The starting design is a 120-residue nanobody that sits against a largely helical face of a plasmid stabilization protein from Streptomycetaceae, using CDR2, CDR3 and part of its framework. Every structure and binding outcome here is a computer prediction, not a measurement.

The target sequence is: MRYAIVWDEVAIDTAARFLKDDHDGLRQVMDAVDLLADNPRPDGTFEYGSPDLRRMHVGRHRVMYEITDNVLTIVVIHLGRLS

The starting nanobody, our first template, is: QLQLVESGGGLVQPGGSLRLSCEASGFTFSDNSFGWYRQAPGKQRELVAYIAKRGTALYADSVKGRFTISRDNAKNTVYLQMNSLRPEDTAIYYCAKSEPLADGRYENYWGKGTPVTVSS

The two are predicted to dock like this:
């Protein structure tokens, strides 16, 4: 079962900024997000109020994403840095 | 034998367009992410555009809205469509495959480059 990966505009803009100042860290994020297409709820991710709204930590970055199972879609909503 | 071969560079007037191609062989294309980089004389090589395994594209600010990266898994080819070219885009353009290292860093495998000159 494979999910489509879609990025909100704000998340894409943030990713482009992080790519500029942390090239390897952002590439780690992109690889981890691509894996969600095959496993949307991997071990080590966190529920954020429901099993469909989740947080994933990748290196020093945090990814917030939403799963919509009936249309097999993952939306990356927010990308941030851990403090 | 792992290879990345760029083509499509050349001389073009400001405002013109070019389409670069990067043909890959010797590895599973669909399992890899790719980037287009450029290096002008006397400058460091810089990332221009990046495409993830599943097609998400990211761009440097200087090319956003003018350049489009794409991939064709059936042809093992990555493209860079360059529109509204400016003299500042003059550089050698390199295709790169990103290889993850065990410690979380990435190593690039580079093509030989294709020169692009934007001049009147």
């Amino acid at each position: 079962m494979r999910y489509a990966i879609v990025w909100d505009e704000v998340a894409i803009d943030t990713a482009a900024r992080f790519l500029k100042d942390d090239h390897d860290g952002l590439r780690q994020v992109m690889d981890a997000v691509d894996l969600l297409a095959d496993n949307p709820r991997p071990d080590g991710t966190f529920e954020y109020g429901s099993p469909d709204l989740r947080r994933m930590h990748v290196g020093r970055h945090r990814v917030m994403y939403e799963i919509t199972d009936n249309v097999l879609t993952i939306v990356v909503i927010h990308l941030g840095r851990l403090s | 034998q792992l290879q990345l071969v760029e083509s499509g560079g050349g001389l073009v007037q400001p405002g013109g367009s070019l389409r670069l191609s990067c043909e890959a062989s010797g590895f599973t294309f669909s399992d890899n992410s790719f980037g287009w980089y450029r290096q002008a004389p006397g400058k460091q090589r810089e990332l221009v555009a990046y495409i993830a395994k599943r097609g998400t594209a990211l761009y440097a600010d200087s090319v956003k809205g003018r350049f489009t990266i794409s991939r064709d898994n059936a042809k093992n080819t990555v493209y860079l469509q360059m529109n509204s070219l400016r003299p500042e885009d003059t550089a050698i353009y390199y295709c790169a495959k990103s290889e993850p290292l065990a410690d979380g860093r990435y190593e690039n495998y580079w093509g030989k480059g294709t020169p692009v000159t934007v001049s009147s």

From CDR2, Tyr50, Thr56 and Leu58 cover a hydrophobic patch formed by the target's Trp7, Ile12, Ala15, Leu19 and Met30, while the binder's Lys53 and Arg54 lie by target Asp34. From CDR3, Ser98, Tyr106 and Asn108 gather around target Arg27. In the framework, Tyr37 and Leu47 meet target His23, and Lys64 pairs with target Asp13.

With Y50Q, the modelled complex seems much more loosely bound. The binder's Tyr50 lies against target Leu19, Arg27 and Met30, whereas the glutamine variant has no reliable placement. A flexible amide is probably a poor substitute for a broad ring on this surface.

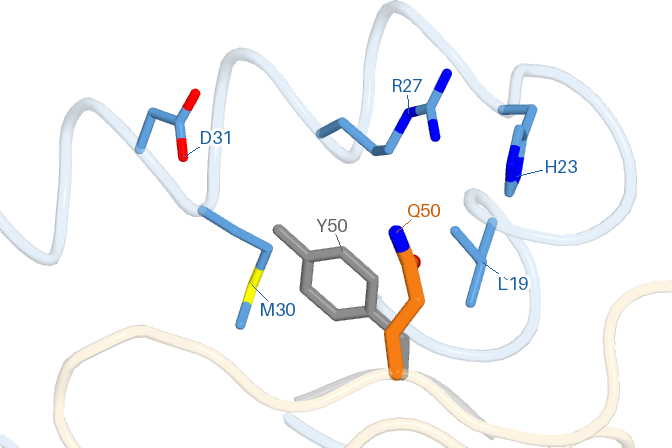
Y50Q is overlaid on the template's pose, with the old side chain gray, the new one orange, and target Leu19, His23, Arg27, Met30 and Asp31 blue. Only one of the repeated predictions is pictured each time, with dashes for its possible hydrogen bonds; the discussion ignores those that don't recur across predictions.

When Y50S and R54L are introduced together, the predicted complex is far weaker. Serine removes the same ring, leucine replaces an arginine resting on target Asp34 and Ala37, and no convincing pose emerges. Losing Tyr50 is a plausible cause, but this variant cannot separate the two edits.

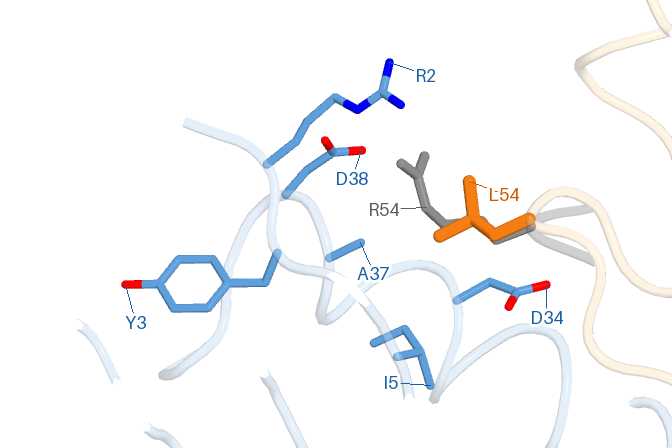
R54L is overlaid on the template's pose beside target Arg2, Tyr3, Ile5, Asp34, Ala37 and Asp38.

In the K53N variant, predicted recognition of the target is much poorer than in the template. The binder's Lys53 makes a backbone hydrogen bond with target Asp34, which asparagine could in principle keep, yet the docking becomes uncertain. I suspect the positive charge matters next to the target's Asp31 and Asp34.

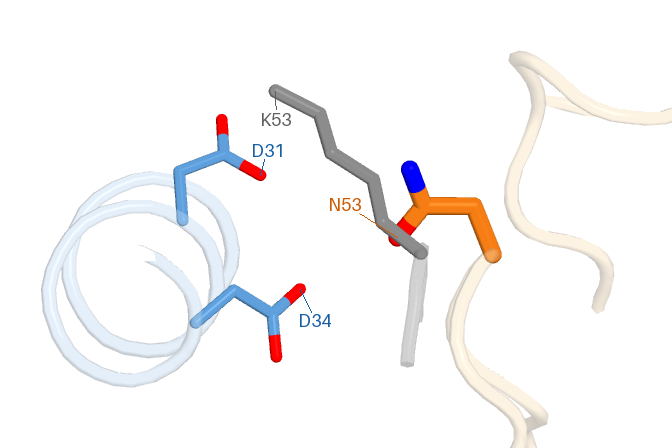
K53N is shown with target Asp31 and Asp34.

For S33G, the computed change in binding is a large decrease. Ser33, in CDR1, has no persistent contact with the target, so contacts do not explain why the variant lacks a dependable pose. Glycine may let the loop move too freely.

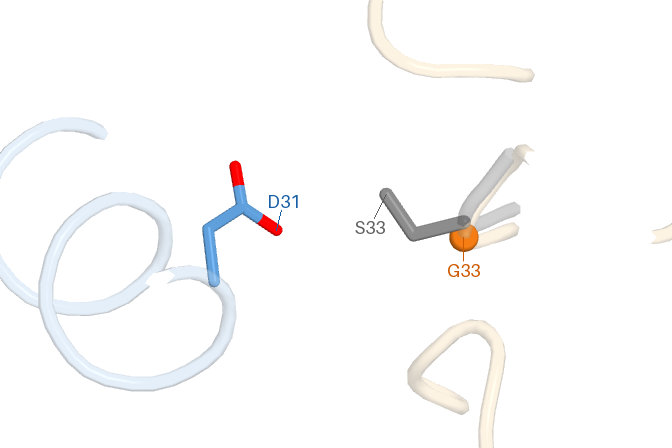
S33G is shown with target Asp31.

Given G104H, the variant is expected to fall far short of the template in binding. Gly104, in CDR3, has a backbone hydrogen bond to target Gln28, and with histidine the binder cannot be placed with confidence. The loop may need glycine's backbone freedom, or simply lack room for a ring.

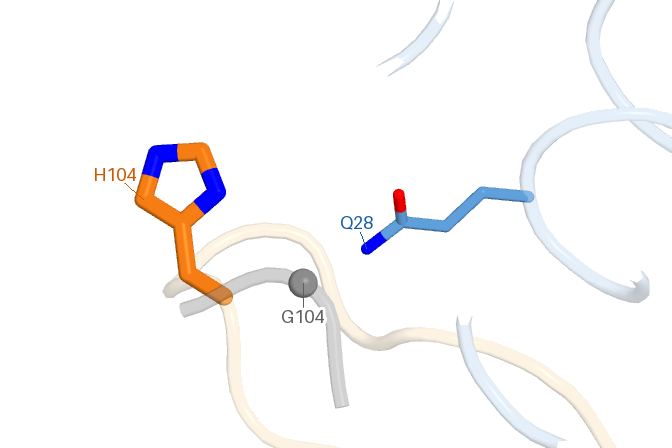
G104H is overlaid on the template's pose beside target Gln28.

Following R54L alone, the nanobody is predicted to bind much more strongly. The old arginine touches target Asp34 and Ala37 but brings its charge close to target Arg2. Leucine still rests on Asp34 and adds a backbone hydrogen bond to it, while framework Tyr37 now also packs against target His23. Relief of charge repulsion probably contributes, and the result points to Y50S as the trouble in the earlier pair. This variant becomes the template.

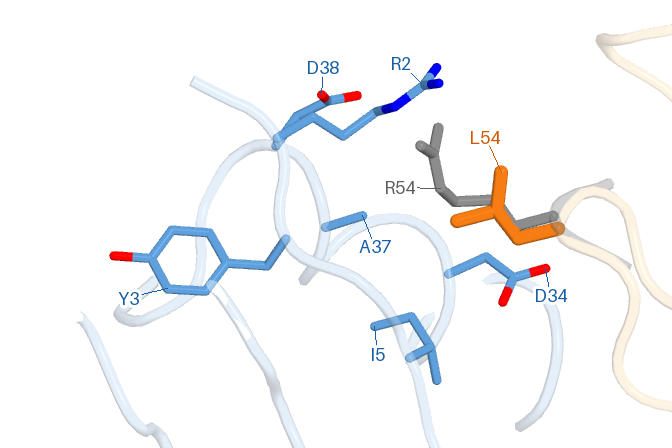
R54L is shown with target Arg2, Tyr3, Ile5, Asp34, Ala37 and Asp38.

With S98T, the modelled complex seems far more loosely bound than the new template. At this CDR3 position, serine and threonine both touch target Arg27 and hydrogen-bond to it, so the contacts leave the loss unexplained. The extra methyl may sit awkwardly within the binder.

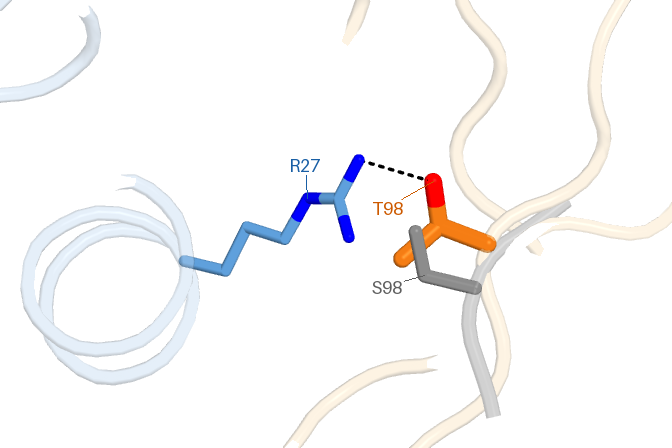
S98T is shown with target Arg27.

When L58K and Y106N are introduced, the predicted complex is much weaker, and its geometry is unresolved. The binder's Leu58 normally nestles among target Ile12, Ala15, Leu19 and Met30, an unwelcoming place for a charge. Its Tyr106 spans target Asp24, Arg27 and Gln28 and hydrogen-bonds to Asp31, a reach asparagine lacks. Either edit could account for the loss.

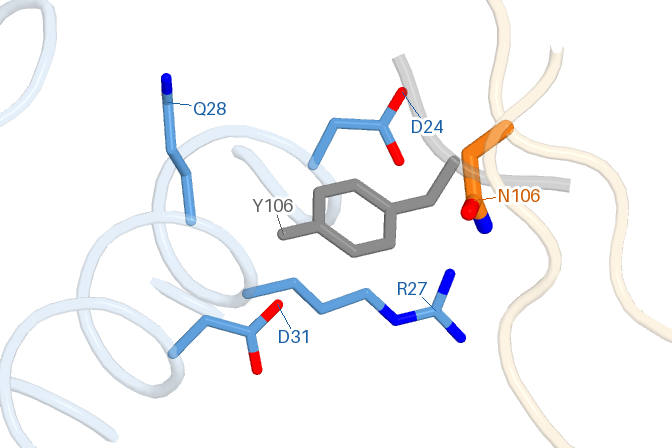
Y106N is overlaid on the template's pose beside target Asp24, Arg27, Gln28 and Asp31.

In the A52K variant, computed recognition is far poorer than in the template. Ala52, in CDR2, only grazes target Met30 and Asp34, and the lysine variant finds no trustworthy pose. Despite the nearby acid, there is probably too little space for so long a side chain.

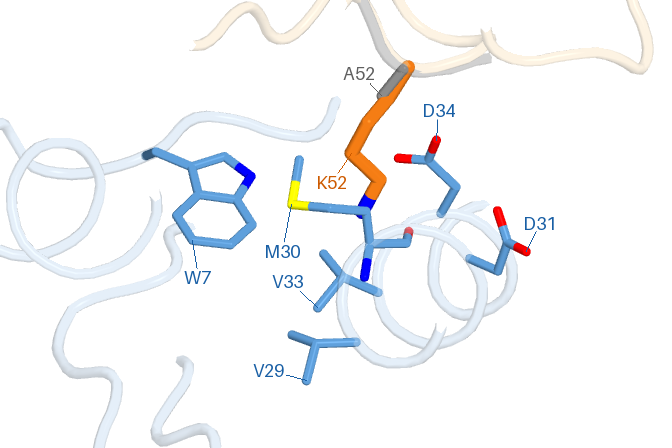
A52K is overlaid on the template's pose beside target Trp7, Val29, Met30, Asp31, Val33 and Asp34.

For L54I, the prediction is a large drop in binding. The pose shifts, and the isoleucine merely brushes the target's Ser50, giving up leucine's hold on target Asp34. The binder also loses the packing of Tyr37 on target His23 and of Tyr50 on target Arg27. Hydrophobicity alone seems insufficient here, perhaps because branching next to the backbone disturbs the CDR2 turn.

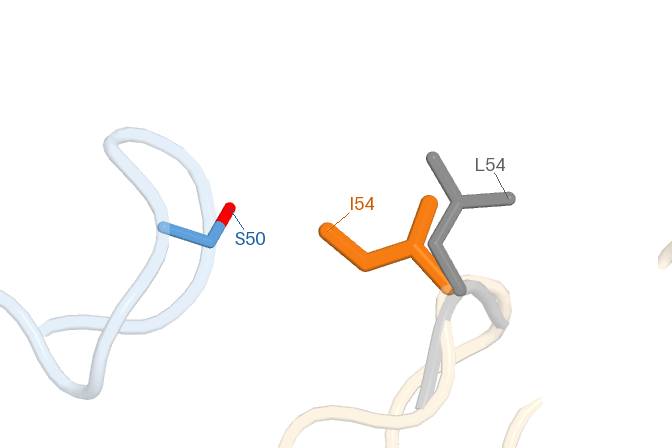
L54I is shown near target Ser50, with the template laid onto the new pose.

Given Y50R and L58W, the variant is expected to bind far less well than the template. The nanobody adopts a different pose, with both positions leaving the patch around target Leu19 and Met30. Its Arg50 forms a salt bridge with target Glu66 and touches Ile77, while its Trp58 hydrogen-bonds to target Tyr48 and lies against that residue, Met64 and His78. These contacts look reasonable individually, but apparently do not make up for the original site.

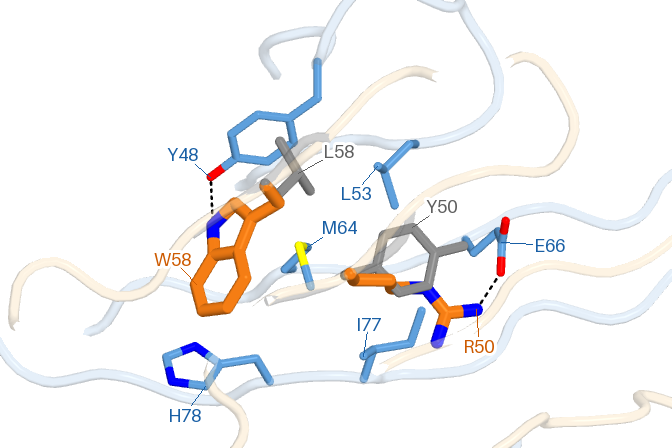
Y50R and L58W are shown with target Tyr48, Leu53, Met64, Glu66, Ile77 and His78, with the template laid onto the new pose.

Following Y106W, the nanobody is predicted to bind much more weakly. The binder's tyrosine lies along target Asp24, Arg27 and Gln28 and hydrogen-bonds to Asp31, while the tryptophan variant has no well-defined placement. Tryptophan is bulkier and has no hydroxyl, which suggests that this site asks for more than an aromatic ring.

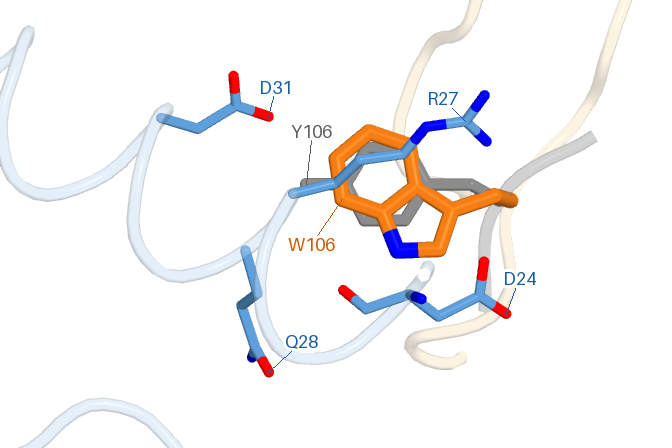
Y106W is overlaid on the template's pose beside target Asp24, Arg27, Gln28 and Asp31.

With L54F and T56I, the modelled complex seems much more loosely bound. The phenylalanine touches target Arg2, Asp34 and Ala37, and the isoleucine adds target Ile12 to threonine's contacts with Trp7 and Met30. Elsewhere, binder Leu58 reaches target Leu26, and binder Asp61 pairs with target Lys20. However, binder positions 53 and 54 both lose their backbone hydrogen bonds to target Asp34, and Tyr50 comes off target Leu19. Those losses may outweigh the added contacts, though neither edit can be singled out.

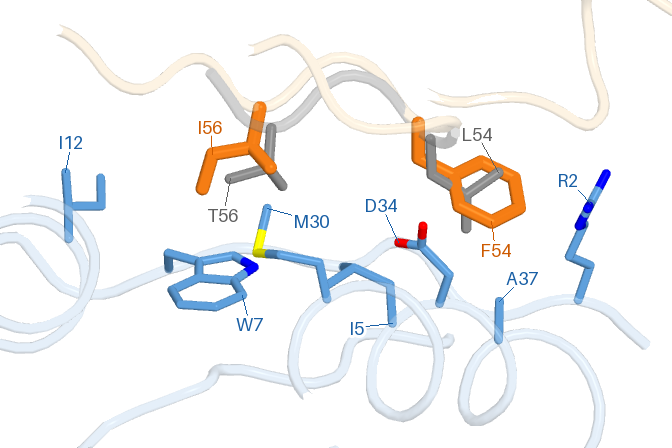
L54F and T56I are shown with target Arg2, Ile5, Trp7, Ile12, Met30, Asp34 and Ala37.

When L58M and S98Y are introduced, the computed complex is far weaker. Methionine keeps leucine's partners and adds target Ala16 and Leu26, while the new tyrosine touches target Arg27 without serine's hydrogen bond. The binder's Tyr50 stops packing against that arginine, and its Tyr37 against target His23. Together with S98T, this suggests that position 98 dislikes bulk, although the methionine may contribute.

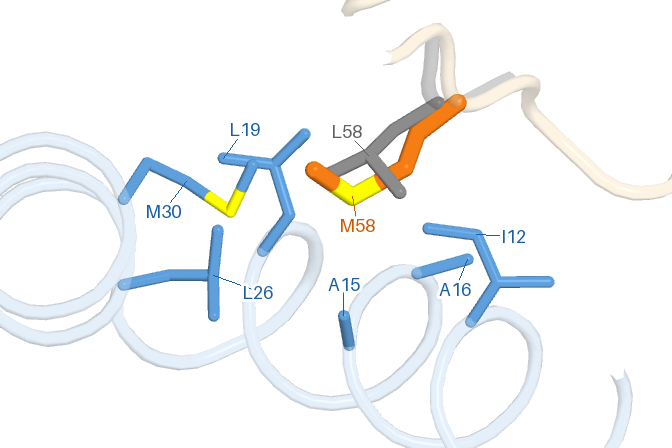
L58M is shown with target Ile12, Ala15, Ala16, Leu19, Leu26 and Met30.

In the L54Y variant, predicted recognition is poorer than in the template. Tyrosine hydrogen-bonds to target Arg2 and contacts it along with Asp34 and Ala37, but lacks leucine's backbone hydrogen bond to Asp34. That bond appears only with leucine at position 54, so the seating of the backbone may matter more than side-chain reach.

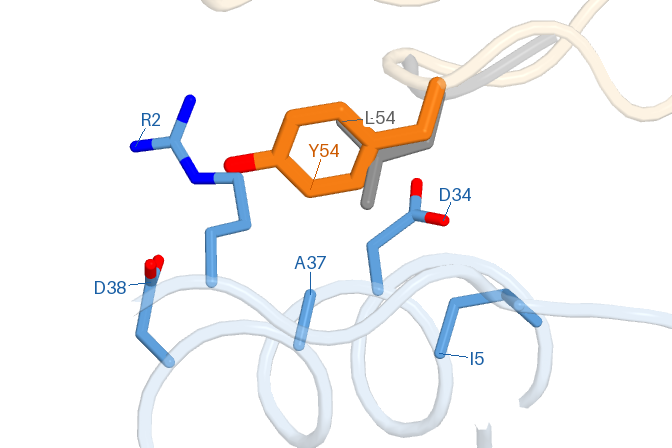
L54Y is shown with target Arg2, Ile5, Asp34, Ala37 and Asp38.

For E107T and N108D together, the computed change in binding is an increase. In CDR3, position 107 has no lasting target contact before or after, whereas Asp108 turns asparagine's hydrogen bond with target Arg27 into a salt bridge. Binder Tyr106 also gains a hydrogen bond to the backbone of target Gln28. The charge pair is an attractive explanation, but neither edit is tested alone. Both pass into the template.

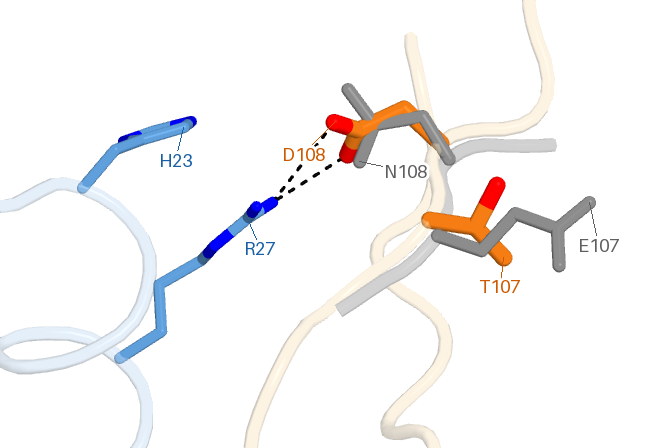
E107T and N108D are shown with target His23 and Arg27.

Given N32Y, the variant is expected to surpass the template in binding. Neither residue at this CDR1 position keeps a steady hold on the target. Elsewhere, binder Leu47 gains packing against target His23, and binder Tyr50 loses it against target Met30. The contacts offer no clear explanation, and the effect may be indirect, through the shape of the loop. The edit is kept.

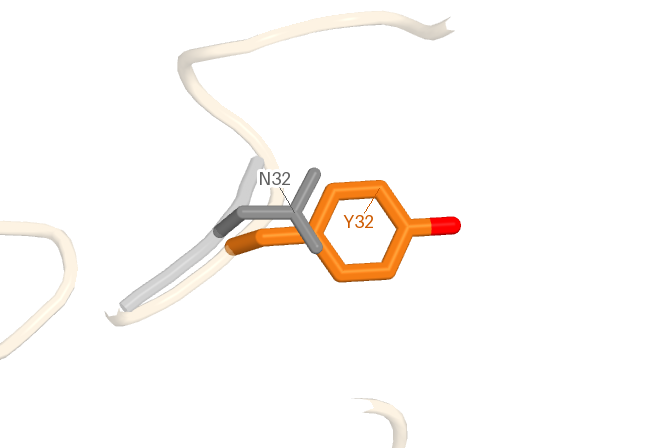
N32Y is shown with no target residue near enough to draw.

This last variant is the best overall. It carries N32Y, R54L, E107T and N108D, has a confidently modelled interface, and is predicted to bind far better than the starting design.

Its sequence is: QLQLVESGGGLVQPGGSLRLSCEASGFTFSDYSFGWYRQAPGKQRELVAYIAKLGTALYADSVKGRFTISRDNAKNTVYLQMNSLRPEDTAIYYCAKSEPLADGRYTDYWGKGTPVTVSS

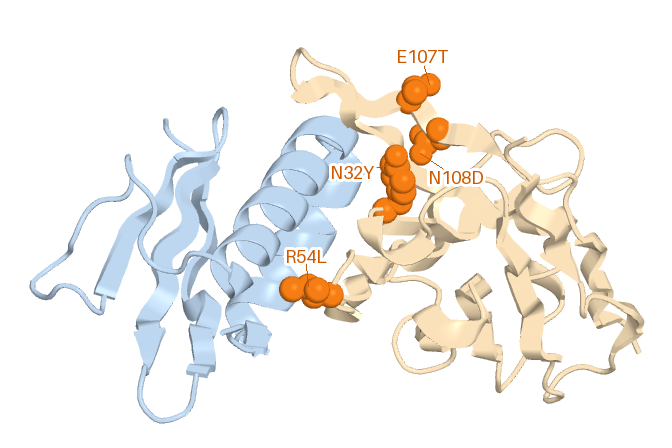
The final complex is shown with the target pale blue, the binder pale orange, and the side chains that differ from the start as orange spheres.

For this target, the predictions favor a binder that covers the hydrophobic patch with Tyr50, Thr56 and Leu58, and keeps a small Ala52 against target Met30. In the CDR2 turn they favor Lys53, which in the final model forms a salt bridge with target Asp31, followed by an uncharged Leu54, both making backbone hydrogen bonds to target Asp34. Around target Arg27 they favor a small, hydrogen-bonding Ser98, the ring and hydroxyl of Tyr106, and an acidic Asp108, tested only alongside Thr107. The binder's framework Tyr37, Leu47 and Lys64 complete the interface, though none is varied, and its Tyr32 seems to help indirectly.

The predictions argue against replacing either of the binder's Tyr50 and Tyr106, adding bulk at its positions 52, 98 or 104, putting glycine at 33, or placing arginine, isoleucine or an aromatic ring at 54. Extra contacts are not enough when the existing hydrogen bonds and packing give way to make room for them.